# Side-chain replacements in a nanobody directed at a phage-related protein

The target was a phage-related protein, or possibly one domain of it.

Target sequence: MKMPKPVEFRGSALDDLRSFPSDARREAGHQIDQVQNGHEPADWKPMPTVGKGVREIRIRDAGDAFRVIYVAKLGDTVYILHCFQKKTQKTAKGDLHLAEQRYRDLLKELGR

Starting nanobody, numbered sequentially like the target: QVQLVESGGGLVQPGGSLRLSCAASGFTFDDYAMSWVRQAPGEGFEWVSSINIFGYTVDGDSAKGRFTTSRDDAKNTLYLQMSNLQPEDTGVYYCATSKGLRGLANAQSWGQGTQVTVSS

Folding the sequences together gives this model.
Amino acid sequence: MKMPKPVEFRGSALDDLRSFPSDARREAGHQIDQVQNGHEPADWKPMPTVGKGVREIRIRDAGDAFRVIYVAKLGDTVYILHCFQKKTQKTAKGDLHLAEQRYRDLLKELGR
Amino acid sequence: QVQLVESGGGLVQPGGSLRLSCAASGFTFDDYAMSWVRQAPGEGFEWVSSINIFGYTVDGDSAKGRFTTSRDDAKNTLYLQMSNLQPEDTGVYYCATSKGLRGLANAQSWGQGTQVTVSS
């Protein structure tokens, strides 16, 4: 069995994920584990507006929608850029902007 | 100092149940994934299960359907609830940590183990 990729949370993403309700937090842990092992999340979409290779894990819990924005193709590490609750049908512009900022900062740190 | 102390082992009859505990100290328990590993007499180590910091568990083939792994971060304790135990479950059970969120498979510390014996 191949060793799973390490995971790194950017900015406040770890604290934000820890603030999810317990069932949503556990499900996020499940999907992140899948990505660490080279598998795709059960429910995801590409996020090209945030950056190349960026994806969004989609989680539902008791009628609420939660999102985990990540990138895993920049090397041997899974980078979690932003975790948030989607409070309306429209995507919050602030959440997308924050993920984009963290993606750009990550690329600078990696020399890309 | 990181310390992991397993307890709850003992002698049980086939079909019985045991609940193992692993008391952790000397580190921030919430930041570490935890695993249960066992060693049968004369055998190598076998991975039993792992639980990540968000509570998601992955079970080895021997544990599926019979064992439940949980953690109580407020008590710095890892648990293994074992049911329908069989003689092949006999062995020493260890808990182990890995580094925080990086390299979940990298065990950093091990306990001294607790003996589980399933016999007659």

All structures and binding outcomes described here were computational predictions, not measurements.

## The CDR loops and the target helices

Arg102Tyr in the binder was predicted to weaken binding. This CDR3 arginine had made no stable contact, yet with tyrosine the complex could not be modelled reliably. The contacts did not explain the loss.

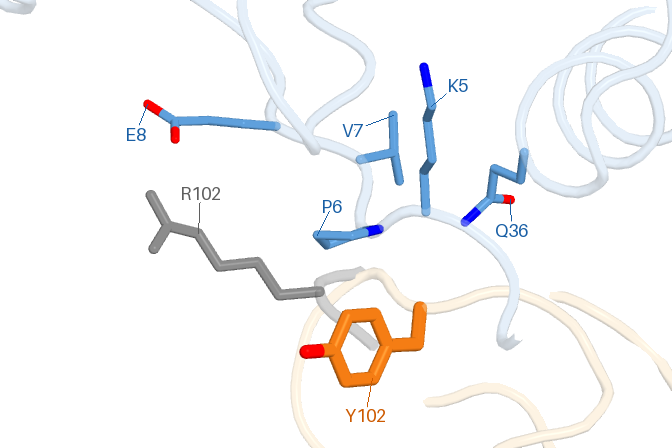
Arg102Tyr with target Lys5, Pro6, Val7, Glu8 and Gln36; close-ups show old side chains in gray, new ones in orange and target residues in blue. Each close-up shows one of several predicted models, with close polar atoms joined by dashes; some don't hold up in repeat predictions, and the text doesn't count them.

For Phe54Ile + Gly55Pro + Tyr56Leu, the predicted verdict was unfavorable. In CDR2, Phe54 had packed against target Phe9, Leu14, Leu17, Arg25 and Gly29, while Tyr56 lay over Gly29, His30 and Asp33 and hydrogen-bonded to His30. The variant had no dependable placement, perhaps because it lost both rings, or because proline constrained the loop between them.

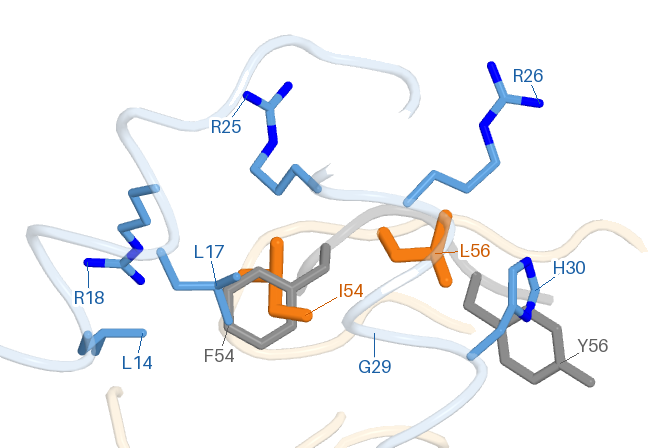
Phe54Ile and Tyr56Leu with target Leu14, Leu17, Arg25, Gly29 and His30.

Predicted affinity after Asp30Ser + Gly55Asp + Ala105Glu was greatly improved, and this variant became the best design so far. Ser30 in CDR1 kept the backbone hydrogen bond to target Arg18, while Glu105 gave up alanine's packing on target Met3. Asp55 only grazed target Arg25 and Arg26, but its negative charge plausibly suited them. No single replacement could be credited.

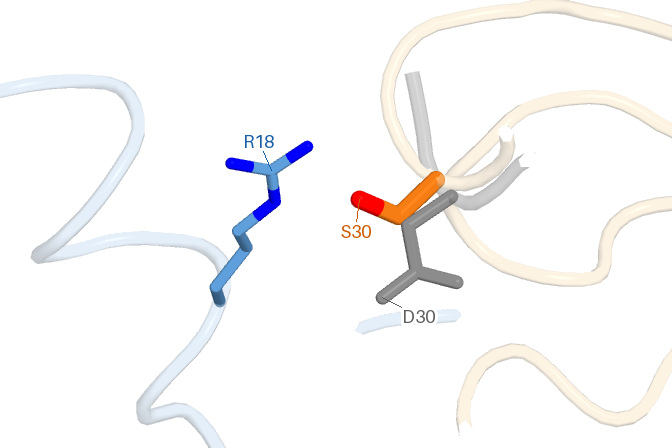
Asp30Ser with target Arg18.

Computationally, the binder carrying Arg102Pro bound far less well than the best design so far. In that design, Arg102 had come to form a salt bridge with target Asp33. Proline cannot supply this charge and restricts the backbone, either of which might explain why no reliable pose emerged.

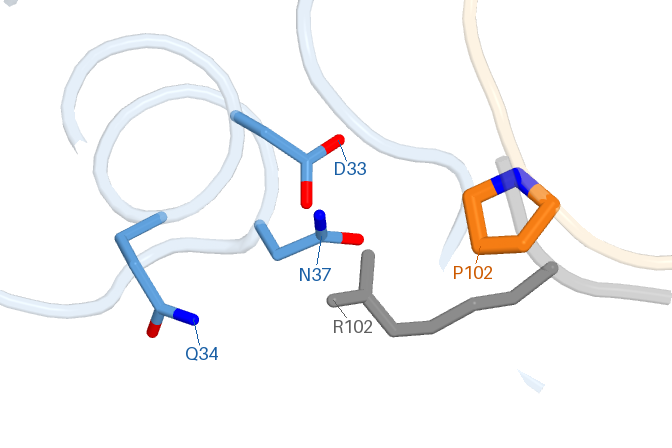
Arg102Pro with target Asp33, Gln34 and Asn37.

Asp31Glu + Ile53Trp + Gly100Leu was predicted to weaken binding sharply. Binder Asp31 had formed a salt bridge with target Arg18, whereas Ile53 only brushed target Leu14 and Arg18, and Gly100 target Pro4. All three residues grew, so crowding may have left the pose unresolved.

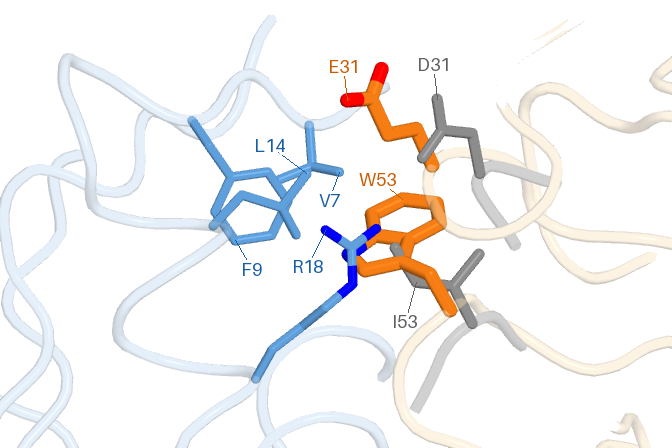
Ile53Trp and Asp31Glu with target Val7, Phe9, Leu14 and Arg18.

The computed verdict on Asn52Leu + Phe54Thr + Leu101Tyr was strongly unfavorable, and the model settled on no clear pose. Leucine could not reproduce the hydrogen bond from binder Asn52 to the backbone of target Gly29, and threonine offered little of Phe54's nonpolar surface. Binder Leu101, which had rested against target Asp33, was also enlarged, leaving several possible causes.

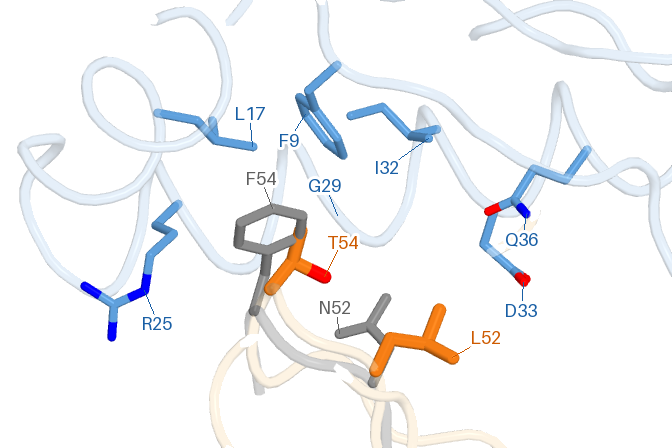
Phe54Thr and Asn52Leu with target Phe9, Leu17, Gly29 and Asp33.

Expected affinity fell steeply after Phe54Trp + Asp55Glu + Asn106Asp, and the binder's placement became uncertain. Asp55 had been marginal to target Arg25 and Arg26, as had Asn106 to target Met3 and Pro4. The larger ring at the closely packed position 54 was therefore the likeliest cause, although this variant did not isolate it.

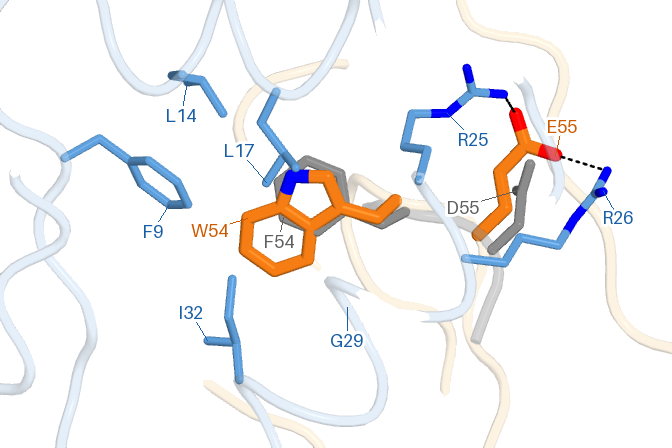
Phe54Trp and Asp55Glu with target Phe9, Leu14, Leu17, Arg25 and Arg26.

In the model, the binder carrying Asp31Phe + Leu101Phe + Glu105Asp bound much less favorably. Its pose shifted: Phe31 packed on target Leu14 in place of the salt bridge to Arg18, and Phe101 lost leucine's contact with target Asp33. Neither acid at binder position 105 held a contact. The new hydrophobic packing apparently did not repay the losses.

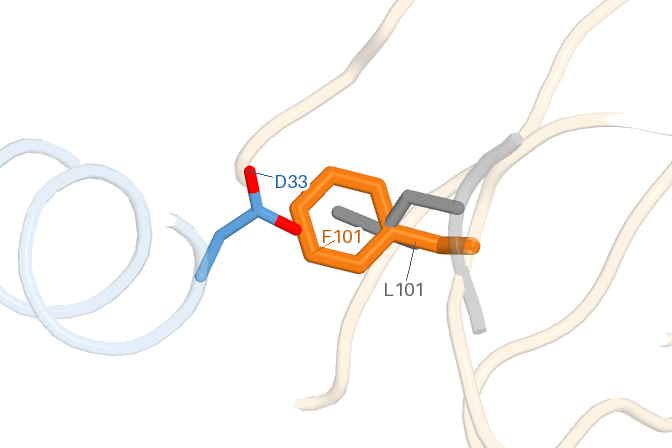
Leu101Phe with target Asp33.

## CDR3 and the target's amino terminus

Asn106Gly in the binder was predicted to strengthen binding, and was carried forward in the best design so far. Asparagine had skimmed target Met3 and Pro4, while glycine skimmed only Met3. With no contact gained, the benefit may have come from reduced bulk or a freer backbone.

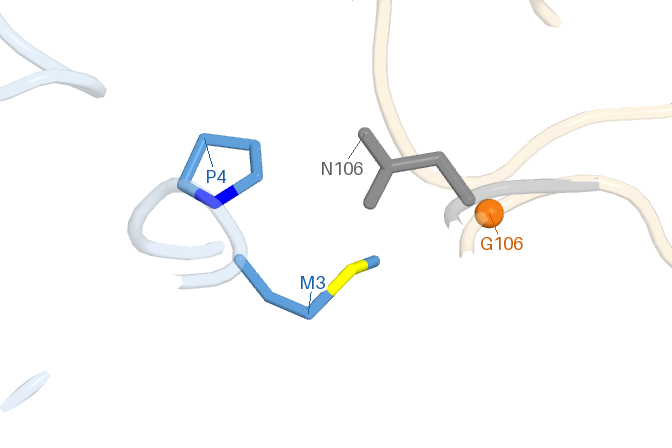
Asn106Gly with target Met3 and Pro4.

For Ser30Thr + Gly100Glu + Gly106Thr, the predicted verdict was strongly unfavorable. Thr30 preserved the backbone hydrogen bond to target Arg18, and Glu100 and Thr106 packed on target Pro6 and Met3, respectively, where the glycines had made only glancing contact. Added packing did not explain the loss, but CDR3 may have depended on the flexibility of its glycines.

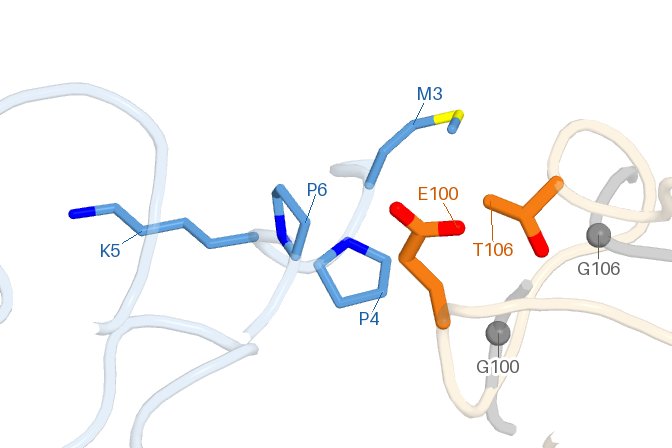
Gly100Glu and Gly106Thr with target Met3, Pro4, Lys5 and Pro6.

Computed affinity after Lys99Leu was reduced. Lysine had lightly touched target Met3 and Pro4, whereas leucine packed against Met3, and binder Asp55 gained a backbone hydrogen bond to target Arg26. These gains left the result unexplained, though again closer packing on Met3 brought no advantage.

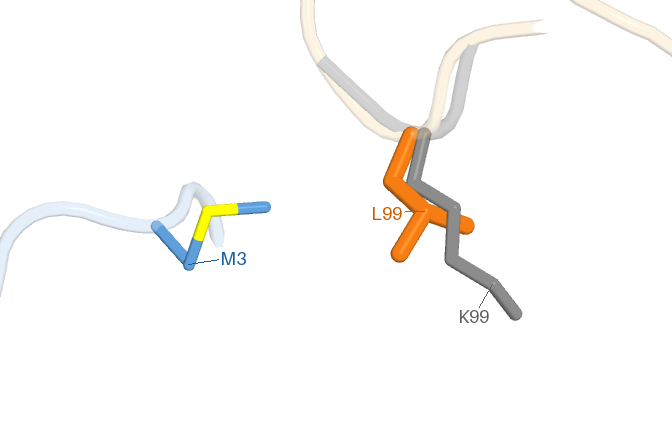
Lys99Leu with target Met3.

## CDR2 and its surroundings

Computationally, the binder carrying Phe54Trp alone bound far less well than the best design so far. The packing against target Phe9, Leu14, Leu17, Arg25 and Gly29 gave way to an undetermined pose. Since tryptophan is also aromatic, the site appeared to select for size and shape.

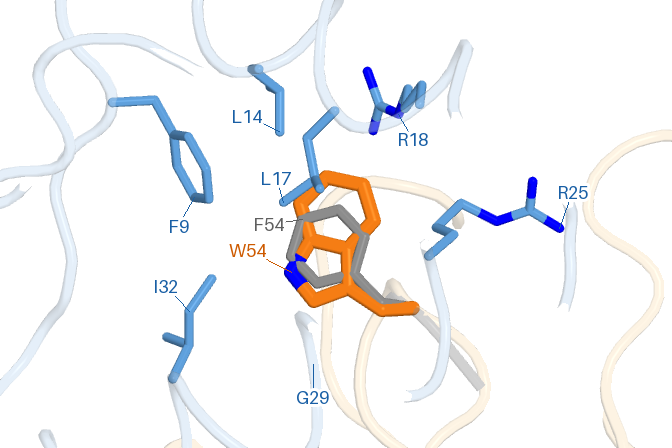
Phe54Trp with target Phe9, Leu14, Leu17, Arg25 and Gly29.

Asn52Lys was predicted to weaken binding greatly, and gave no trustworthy pose. Although target Asp33 lay nearby, the long, charged lysine was no substitute for asparagine. The hydrogen bond to the backbone of target Gly29 probably required a short polar side chain.

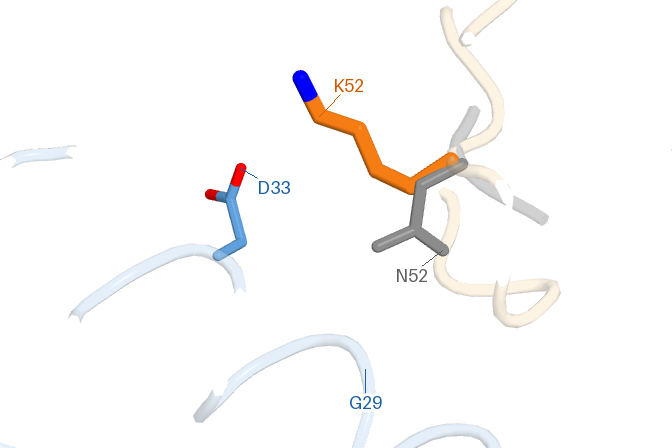
Asn52Lys with target Gly29 and Asp33.

The modelled verdict on Asn52Trp + Asp55Gly + Arg102Glu was strongly unfavorable, with no convincing placement. The variant put a bulky ring where asparagine had bonded to target Gly29, removed the acid near target Arg25 and Arg26, and exchanged the salt bridge to target Asp33 for potential repulsion. Any of these could have contributed.

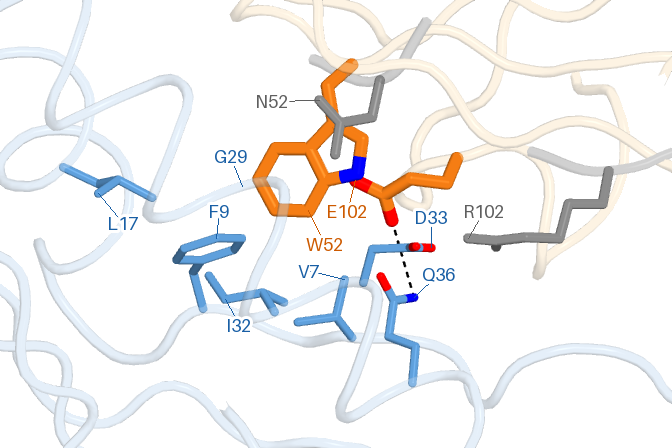
Asn52Trp and Arg102Glu with target Gly29, Ile32, Asp33 and Gln36.

Predicted affinity after Phe54Tyr + Lys99Ile + Glu105Tyr was much reduced, and the pose was unresolved. Tyr54 would have brought a hydroxyl to the largely nonpolar site around target Phe9 and Leu17. However, the two CDR3 replacements also removed charges at the fringe of target Met3, so the hydroxyl could not be singled out.

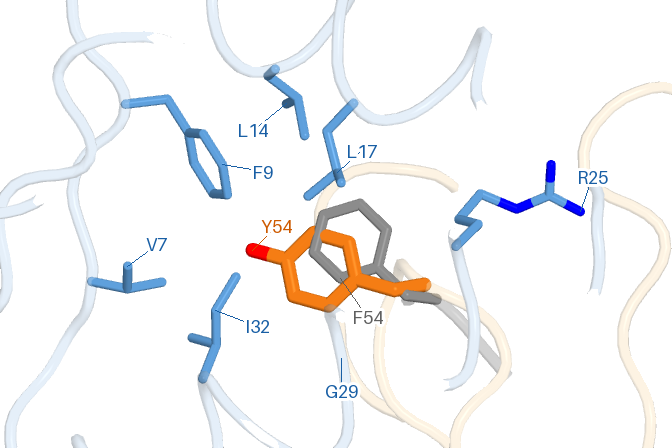
Phe54Tyr with target Phe9, Leu14, Leu17, Arg25 and Gly29.

In the prediction, the binder carrying Ile53Val + Tyr56Trp + Gly100Leu bound much less favorably. Trp56 covered target Gly29, His30 and Asp33 as tyrosine had, Val53 lost the faint contact with target Leu14 and Arg18, and Leu100 packed on target Met3 and Pro4. These modest changes hardly accounted for the loss, although every variant that replaced Gly100 had fared poorly.

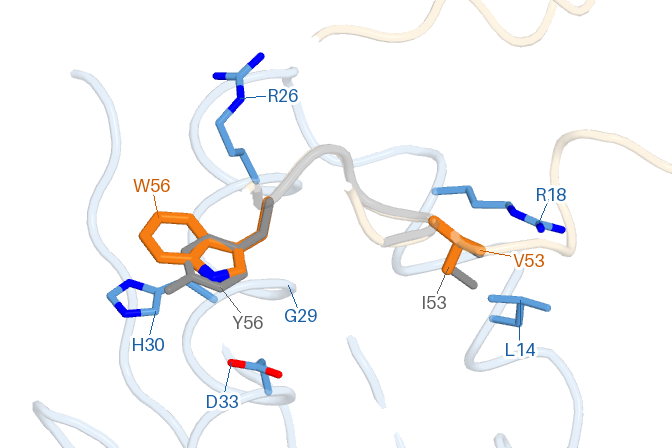
Tyr56Trp and Ile53Val with target Leu14, Arg18, Gly29, His30 and Asp33.

Asp55Glu + Tyr56Leu + Lys99Trp was predicted to weaken binding severely, and the complex could not be placed with confidence. Leu56 lacked the flat ring that had lain across target Gly29, His30 and Asp33. The longer acid near target Arg25 and the added bulk near target Met3 were alternative explanations.

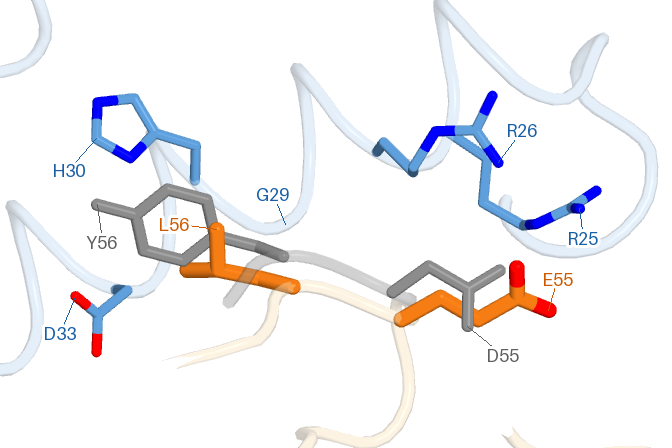
Tyr56Leu and Asp55Glu with target Arg25, Arg26, Gly29, His30 and Asp33.

For Asp31Asn + Ala107Leu + Gln108Gly, the predicted verdict was favorable, and the variant became the best design so far. Asn31 met target Arg18 with a hydrogen bond instead of a salt bridge, suggesting that the charge was dispensable. Binder positions 107 and 108 made no lasting contact before or after, so the source of the gain remained unclear.

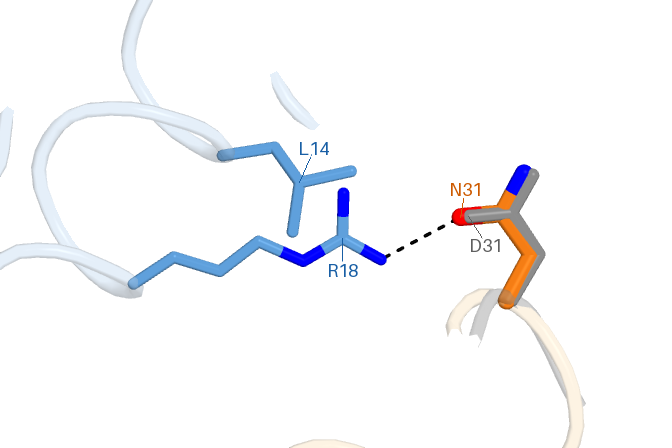
Asp31Asn with target Leu14 and Arg18.

Expected affinity after Phe54Glu was greatly reduced, and no reliable pose was found. Despite the proximity of target Arg25, glutamate presumably could not replace the ring's packing against target Phe9, Leu14 and Leu17, where burying a charge would be costly.

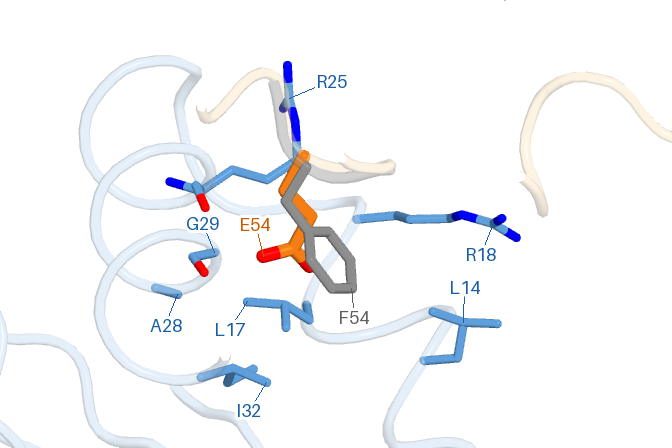
Phe54Glu, laid onto the earlier design's pose, with target Leu14, Leu17, Arg18, Arg25 and Gly29.

## The interface as a whole

The best design overall carried Asp30Ser + Asp31Asn + Gly55Asp + Ala105Glu + Asn106Gly + Ala107Leu + Gln108Gly. It was predicted to bind far better than the starting nanobody, with a confidently modelled interface.

Final sequence: QVQLVESGGGLVQPGGSLRLSCAASGFTFSNYAMSWVRQAPGEGFEWVSSINIFDYTVDGDSAKGRFTTSRDDAKNTLYLQMSNLQPEDTGVYYCATSKGLRGLEGLGSWGQGTQVTVSS

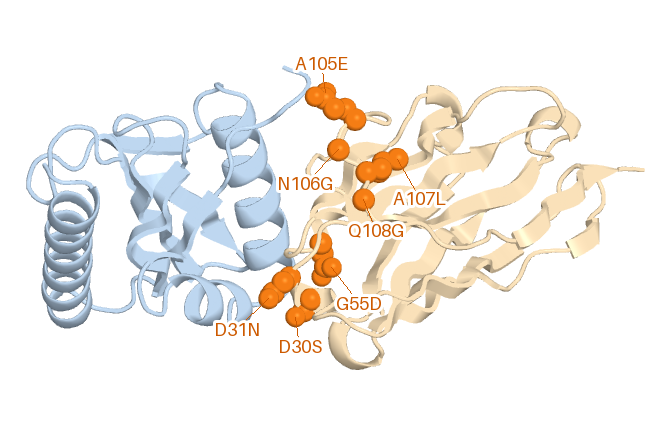
The final complex, with the target in pale blue, the binder in pale orange and side chains differing from the start as orange spheres.

The predictions favored an interface centered on CDR2. Binder position 54 called for phenylalanine against target Phe9, Leu14, Leu17, Arg25 and Gly29, with tryptophan and glutamate each sufficient to unsettle the pose. Beside it, the models preferred a compact asparagine at 52, bonded to the backbone of target Gly29, and tyrosine at 56, packed on the helix and hydrogen-bonded to target His30.

Around this core, the favored residues complemented the target's charges. In the final model, binder Asp55 formed a salt bridge with target Arg25 and a backbone hydrogen bond with Arg26. Binder Arg102 paired with target Asp33, against which Leu101 packed, and the small polar Ser30 and Asn31 hydrogen-bonded to target Arg18. Several of these preferences rested only on combined replacements.

Near the target's amino terminus, the predictions favored keeping binder Lys99 and having glycine at 106 and probably 100. They argued against adding bulk to pack on target Met3 and Pro4, removing the positive charge at binder position 102, or replacing Asn52 or Phe54.